User: The target is a rhodanese domain-containing protein from Marivita, possibly just one domain of it: MVSVRRSVIAAAIAAGGSVSAQSAAITENANAFKFSMNGVEMLITRSGPTCPSSCIQPMTPAAGVETLGELEVIAFLQNAVSNGTGLLIDVRMPATFSSGSVPGAVNVPVATFQPENPYRADLLSALGVSNPETSPNFAAAFSLAIFGSGPDDVSARDAIQHLLAAGYPPGKIKYYRAGASTWSALGLNIAVGQ

The starting binder is a nanobody: DVQLVESGGGSVQAGGSLRLSCAASGKTFNLLAVGWFRQAPGKEREGVAAGLTTSDKTYYADSVKGRFTVSLDNAENTVYLQMNSLKPEDTALYYCAADRSLQLPSLDKDNYYYWGQGTQVTVSS

Predicted complex (target, then binder):
Amino acid sequence: MVSVRRSVIAAAIAAGGSVSAQSAAITENANAFKFSMNGVEMLITRSGPTCPSSCIQPMTPAAGVETLGELEVIAFLQNAVSNGTGLLIDVRMPATFSSGSVPGAVNVPVATFQPENPYRADLLSALGVSNPETSPNFAAAFSLAIFGSGPDDVSARDAIQHLLAAGYPPGKIKYYRAGASTWSALGLNIAVGQ
Amino acid sequence: DVQLVESGGGSVQAGGSLRLSCAASGKTFNLLAVGWFRQAPGKEREGVAAGLTTSDKTYYADSVKGRFTVSLDNAENTVYLQMNSLKPEDTALYYCAADRSLQLPSLDKDNYYYWGQGTQVTVSS
């Protein structure tokens, strides 16, 4: 005898009802935002898939990490990279980097940042962190701007989250979410043949 | 598209010093890792010393720590290996290597794409 089928939401047994698209988060903690304009309540919602399915949703990689557009990346190159205090990091695979990247970028593939990497202390030392295995000191550590292939590529976010978990200061990390594909689509030049 | 040319090798008595140079040319603007490797007859090529073009961090094999120093002159696209207190077991063909990606560990030969032809160092007892 019946366990009745619930209504659409009521039948969302589960988990969520229906489903990924209808429960489309705008951020991890919010499916909608409200504001008032001239006494009228307005609502912002999202439809579409959520991570891990497509990962094209509004996000920041973490609190305190600034997201950059292309003009801010250019400024970072002209100041921090040019002064030797910053690195623009392409986290894509070496073969993809070699086929073309943002001018001035260096390549540190995303897997290098994983906590299980036995050479993680060497990576942190290469980024200017002293005593990385004991009492990490970030005073001389590079400011970083980190990117991958595009907005749907989670590799740069993952690298940032691993750096933060290692104690890297959020204020020393910047995120270029639009990535190499957008840089190229906007007609900005690509450094090829490295 | 990148060429590496070593120089400075030669013969020296034990306890002596030599300085190797590696001139890089071509599309060098985004080389990130540079290193020195050596191969003695009948042995595998081994890492000796390495550095990064973007920092002053350096790495050394245990067998050469305190005796060898790697340094980089980015303005001249040149990498140096200062070898002091040389021993007969340092006798080898010394290679310069470079790569555009930071693939760790820095003394692993498989993490380097560009290689020079080598320069011979011979240390007599």

Where do they meet?

Reply: Numbering each chain sequentially, the binder's CDR3 lies across target P94, F97, N107, V108, Y119, L123 and Q194. CDR1 touches target V106, and CDR2 meets the helical target residues D122 and A126. All structures and binding changes here are computed predictions, not measurements.

User: Each step edits the parent sequence, the best binder so far. Would N30G with L104F tighten or loosen the grip on the target?

Reply: Loosen it sharply, the prediction says. In the parent, CDR1's N30 grazes target A105 and Q194, while CDR3's L104 rests against target Y119 and D122. The variant cannot be placed reliably, and neither edit can be singled out.

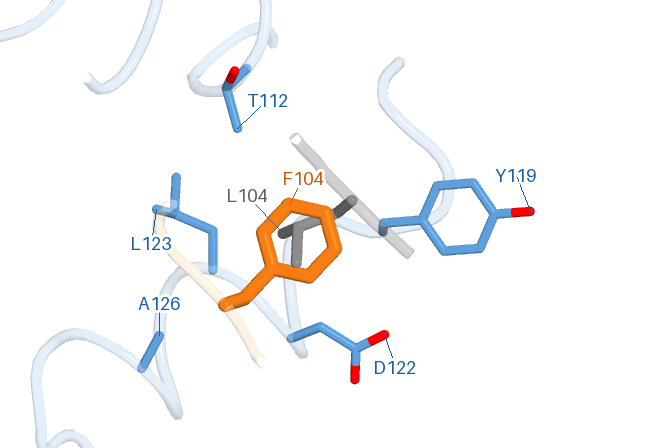
L104F, laid onto the parent's pose, near target Y119 and D122, with the old side chain gray, the new one orange and target residues blue. Dashes in these pictures mark polar contacts in a single prediction; the text goes by what most predictions agree on, which may be fewer bonds.

User: Relative to the parent sequence, is the variant with F29M and R100L a tighter or a looser binder?

Reply: Looser, as modelled. CDR1's position 29 makes no lasting contact either way. In CDR3, leucine keeps R100's contact with target Q194 but loses target F97, a possible cause.

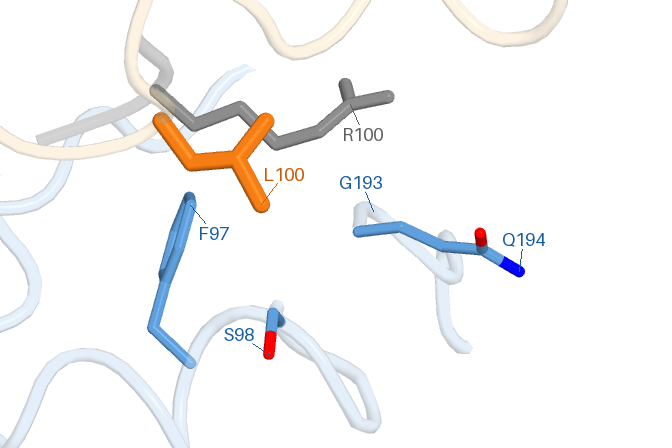
R100L with target F97 and Q194.

User: In the computational model, do T54L and Y113R tighten or loosen the complex?

Reply: They tighten the modelled complex, and both are carried forward. CDR2's position 54 goes from brushing target F142 to a hydrophobic contact with target L87. CDR3's position 113, previously unengaged, now hydrogen-bonds to target S98. Either could be responsible.

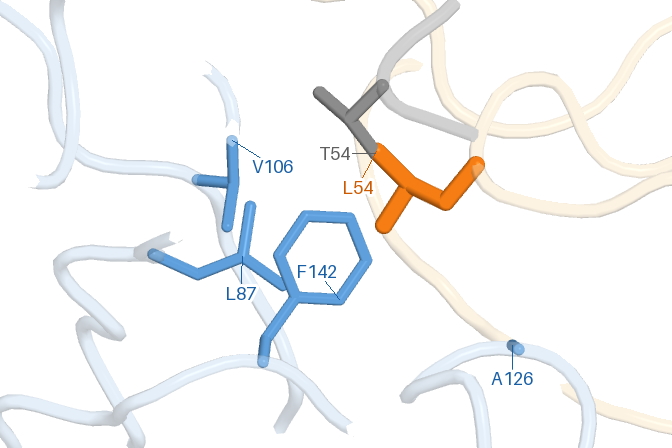
T54L with target L87 and F142.

User: Are F29Y and L54G likely to strengthen binding?

Reply: No, they are predicted to weaken it greatly. The parent's F29 now touches target Q194, and its L54 touches target L87. Tyrosine adds a hydroxyl and glycine removes a side chain, but with no dependable pose, the cause stays unclear.

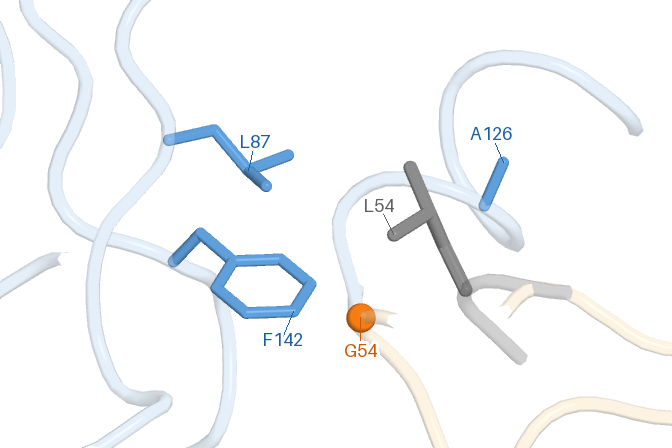
L54G with target L87, A126 and F142.

User: Identify the impact of N30L on binding strength.

Reply: Predicted strength decreases. The parent's N30 hydrogen-bonds to the backbone of target Q194, whereas leucine only skims target A105, V106 and Q194. This spot appears to suit a polar amide better.

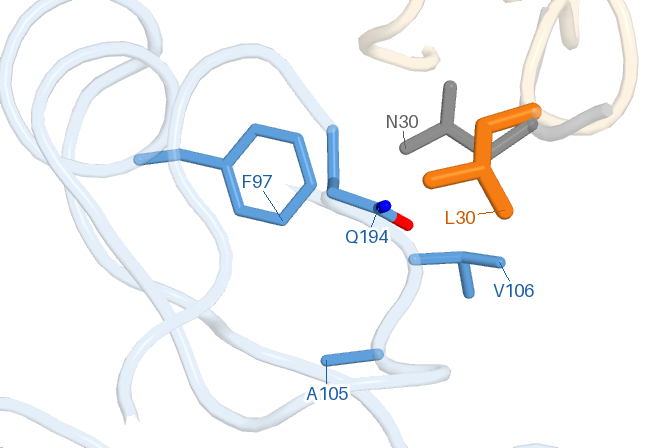
N30L with target A105, V106 and Q194.

User: Would L52Y tighten or loosen the grip?

Reply: Loosen it, by prediction. CDR2's L52 lightly touches target D122 and A126. Tyrosine settles against A126, and binder K57 gains target S125, so the contacts do not explain the loss.

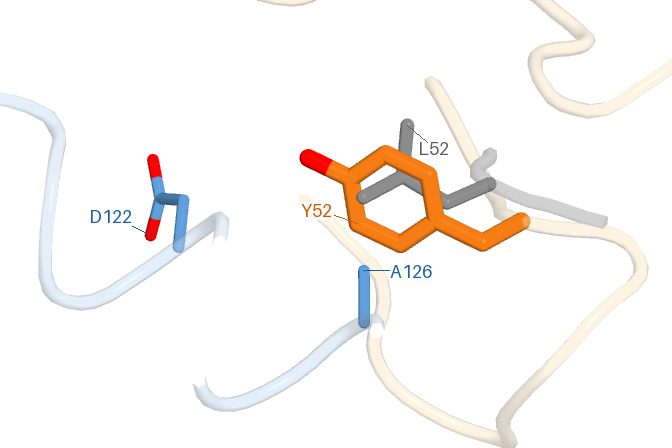
L52Y with target D122 and A126.

User: Is the L104F variant a tighter or a looser binder than its parent?

Reply: Tighter in the model, so F104 is kept. The ring retains target Y119 and D122 while trading target L123 for T112, and plausibly fills the space better. This casts suspicion on N30G in the first step, although the parent was different.

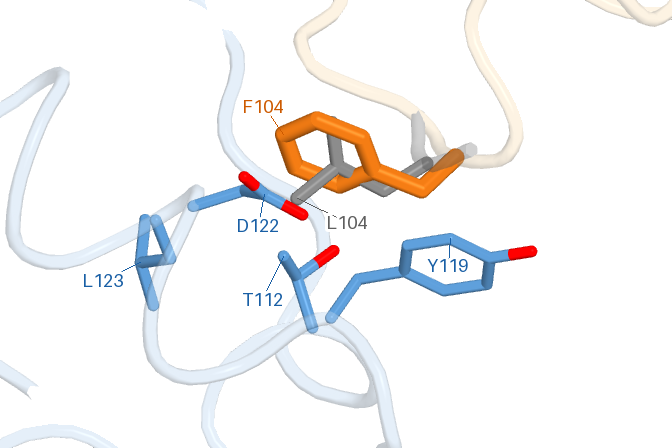
L104F with target T112, Y119, D122 and L123.

User: Does F104R tighten or loosen the modelled complex?

Reply: It loosens the modelled complex considerably. Arginine keeps none of the ring's steady contacts with target T112, Y119 and D122, and binder L102 loses target V108. Despite the acidic D122, this patch seems to need a hydrophobic side chain.

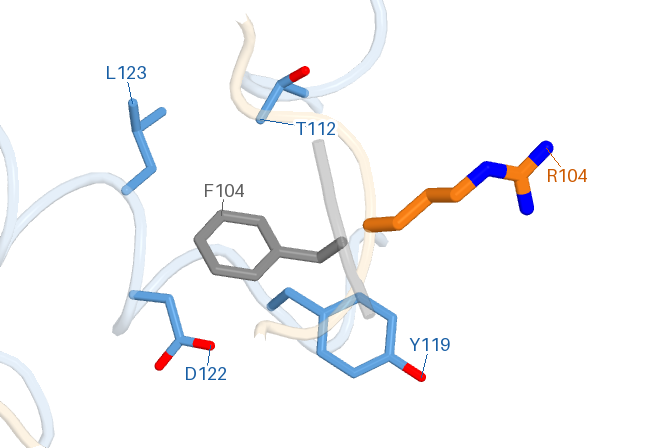
F104R with target T112, Y119 and D122.

User: Are L54I and S55M likely to strengthen binding?

Reply: No, the predicted effect is weaker binding. Position 54 trades target L87 and A126 for F142. Its CDR2 neighbour 55, formerly grazing target S125 and A126, now lies against A126, G128 and F142. However, binder K57 loses its salt bridge and Y59 its hydrogen bond, both to target D122, which may outweigh the added packing.

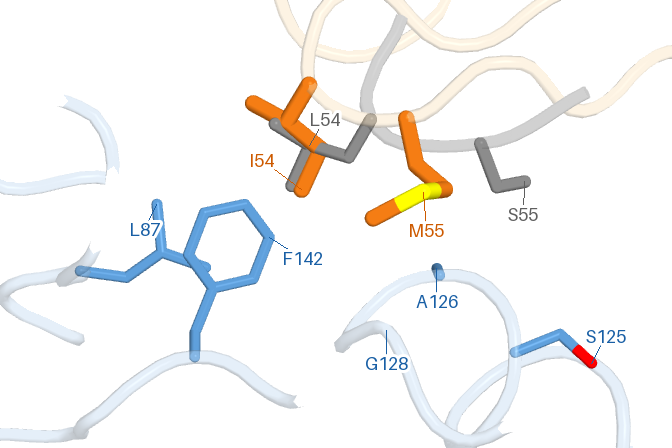
L54I and S55M with target L87, A126, G128 and F142.

User: What is the impact of R100L with S101Y?

Reply: Predicted strength falls steeply, and no reliable pose emerges. The parent's R100 contacts target F97 and Q194 and hydrogen-bonds to the backbone of target G193. Its S101 touches target P94 and hydrogen-bonds to target N107. Changing both may unseat this stretch of CDR3.

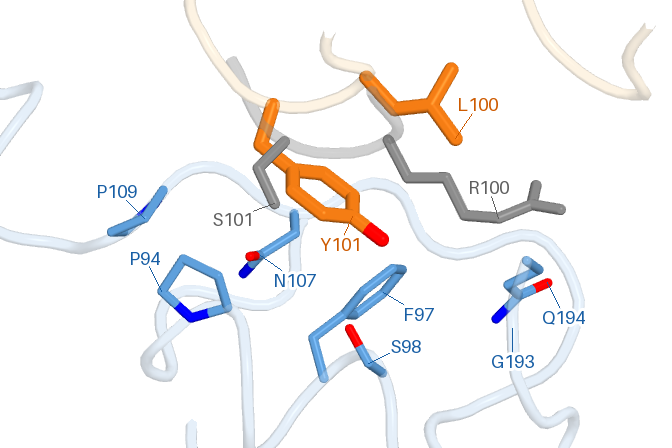
R100L and S101Y with target P94, F97, N107 and Q194.

User: Would K57R tighten or loosen the grip?

Reply: Tighten it, as computed, and R57 joins the parent sequence. This CDR2 residue keeps its salt bridge to target D122, adds another to target E133 and touches target S125, to which binder S55 now hydrogen-bonds. Arginine's broad charged tip seems able to span both acids.

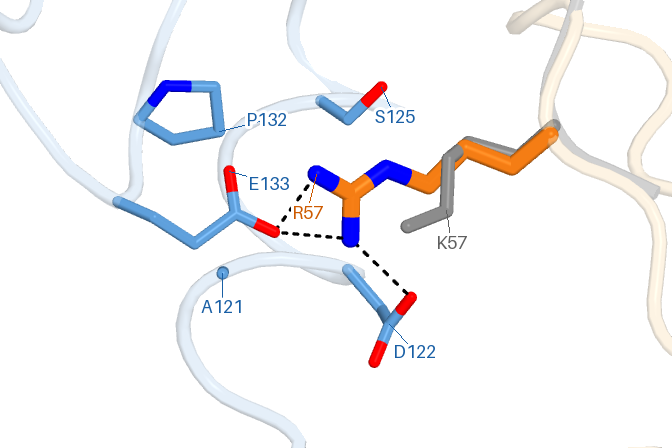
K57R with target D122, S125 and E133.

User: With L54T and D99S, is the binder tighter or looser than its parent?

Reply: Tighter, by prediction, and both edits stay. The restored threonine swaps packing on target L87 and A126 for a hydrogen bond to A126's backbone and contact with target F142. CDR3's position 99 has no steady contact either way, but could influence loop shape. Binder N30 also shifts its hydrogen bond from target A105 to G104. Credit cannot be divided between the edits.

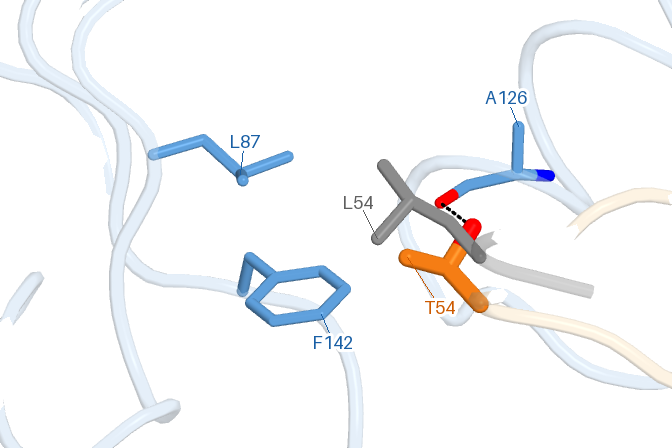
L54T with target L87, A126 and F142.

User: In the model, do Y59V and P105E tighten or loosen the complex?

Reply: Neither; the modelled affinity is about the same, so the parent stays. In CDR2, valine gives up Y59's packing and hydrogen bond with target D122. In CDR3, glutamate keeps P105's contact with target Y119 and adds a hydrogen bond to it. The effects may cancel.

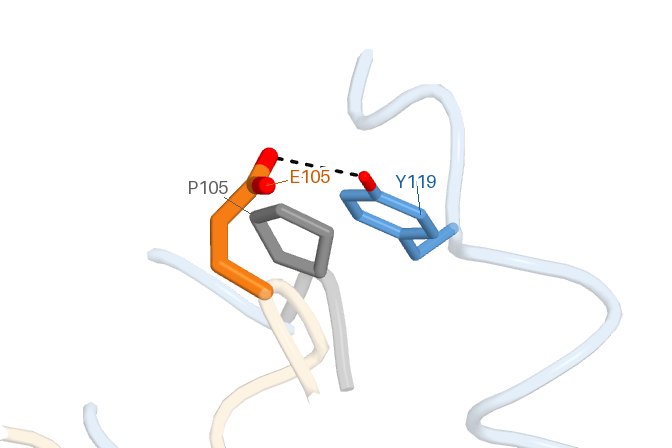
P105E with target Y119.

User: Is T54D likely to strengthen binding?

Reply: No, it is predicted to be neutral and is not kept. Aspartate still touches target F142 but loses the hydrogen bond to target A126's backbone, suggesting that bond is dispensable.

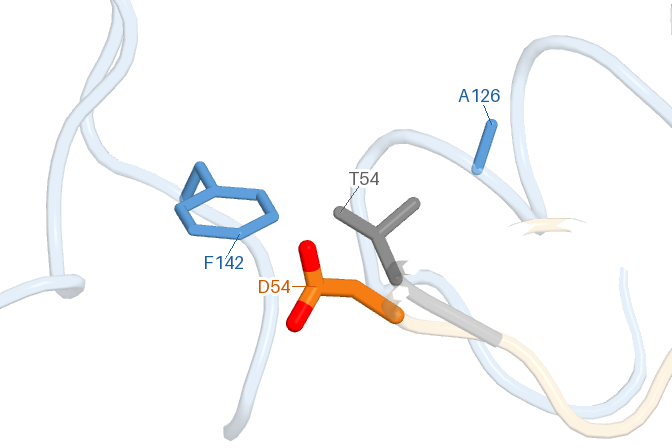
T54D with target A126 and F142.

User: Identify the impact of L52I.

Reply: Predicted strength is essentially unaffected, and leucine remains. Both isomers rest on target A126, though binder L102 loses its own contact there. Given the tyrosine result, moderate size may matter more than branching.

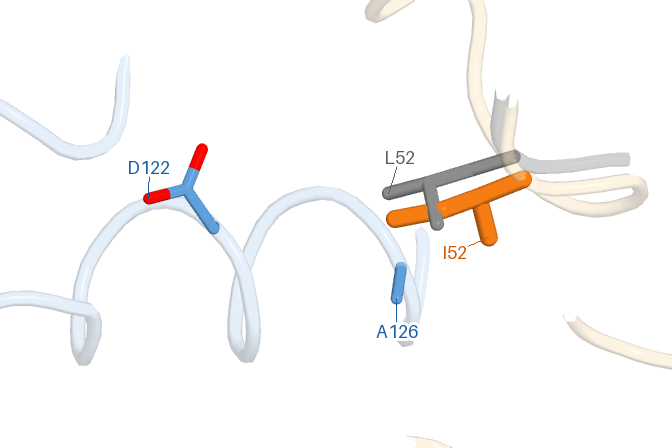
L52I with target D122 and A126.

User: Would R100L alone tighten or loosen the grip?

Reply: Loosen it, the model predicts. Leucine preserves the packing on target F97 and Q194 and the backbone hydrogen bond with target N107, so these contacts offer no explanation. Arginine's charge or reach may matter, which fits all three variants carrying this edit.

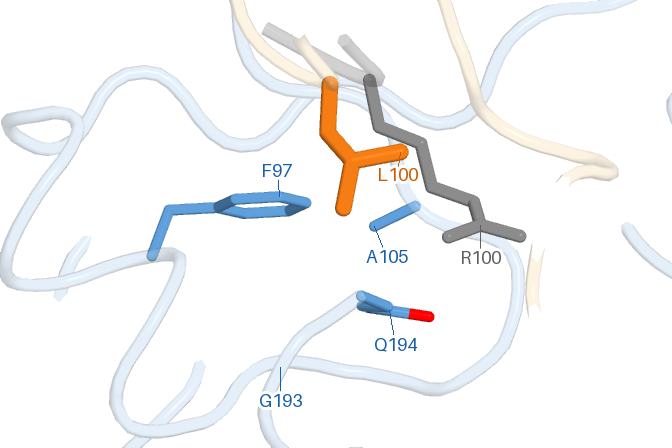
R100L with target F97 and Q194.

User: Is the variant with L32Y and S101Y a tighter or a looser binder?

Reply: Far looser in the prediction, and the pose shifts. CDR1's position 32 loses target V106, while position 101 loses its hydrogen bond to target N107 and only brushes target L123. The rings may be too bulky. Both S101Y variants fare poorly, but neither isolates that edit.

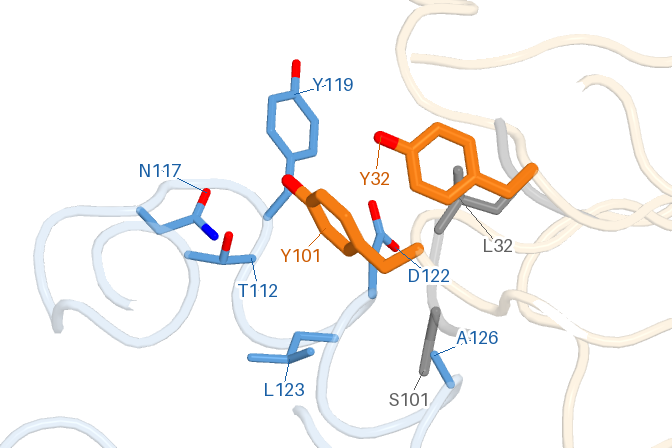
L32Y and S101Y near target Y119, D122 and L123, with the old binder laid onto the new pose.

User: Does R57K tighten or loosen the modelled complex?

Reply: Neither; computed affinity barely moves, and arginine stays. Lysine keeps the salt bridge to target D122 but loses target A121, S125 and E133. Arginine's earlier advantage may therefore depend on the surrounding sequence, or be less secure than it looked.

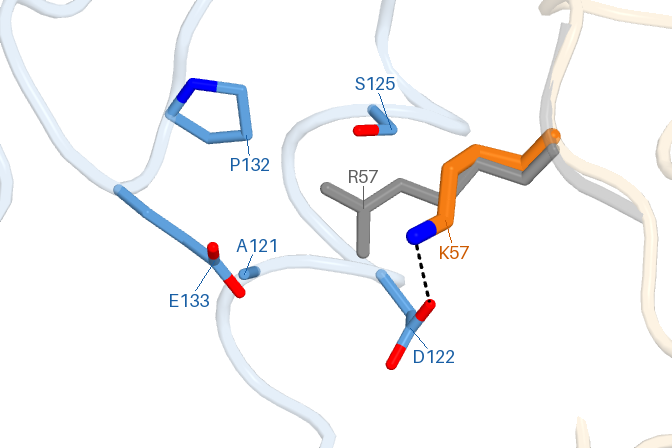
R57K with target A121, D122, S125 and E133.

User: Which design is best overall?

Reply: The one from the L54T and D99S step. It differs from the start by K57R, D99S, L104F and Y113R, has a confidently modelled interface and is predicted to bind far better: DVQLVESGGGSVQAGGSLRLSCAASGKTFNLLAVGWFRQAPGKEREGVAAGLTTSDRTYYADSVKGRFTVSLDNAENTVYLQMNSLKPEDTALYYCAASRSLQFPSLDKDNYRYWGQGTQVTVSS

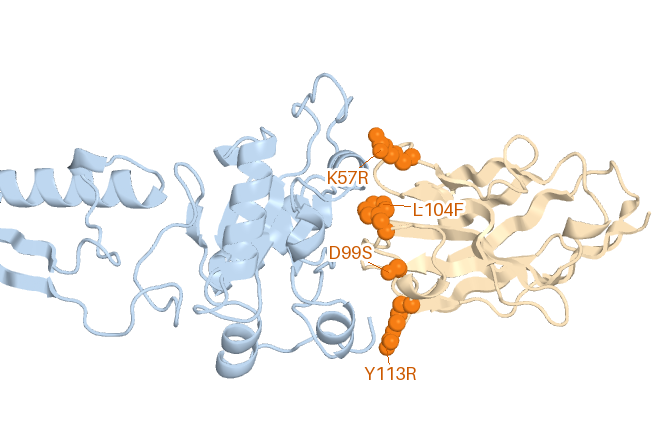
The final complex, with the target pale blue, the binder pale orange and side chains that differ from the start as orange spheres.

User: What does this target want from a binder?

Reply: The predictions favor a CDR3 anchored along target N107, with arginine at 100 beside target F97 and Q194, a small hydrogen-bonding serine at 101, and leucine at 102 against target V108 and L123. Binder position 104 does best as phenylalanine against target T112 and Y119. R113 and Y114 meet target G193 and Q194, though R113's benefit is never isolated.

In CDR2, they favor a positive charge at 57 facing target D122, and leucine or isoleucine at 52 on target A126, while 54 accepts threonine or aspartate. In CDR1, they favor asparagine at 30 for bonding to the target's backbone, with L32 on target V106.

They argue against arginine at binder position 104, leucine at 30 or 100, and tyrosine at 52. On evidence from paired edits only, they also discourage glycine at 30 or 54 and tyrosine at 32 or 101.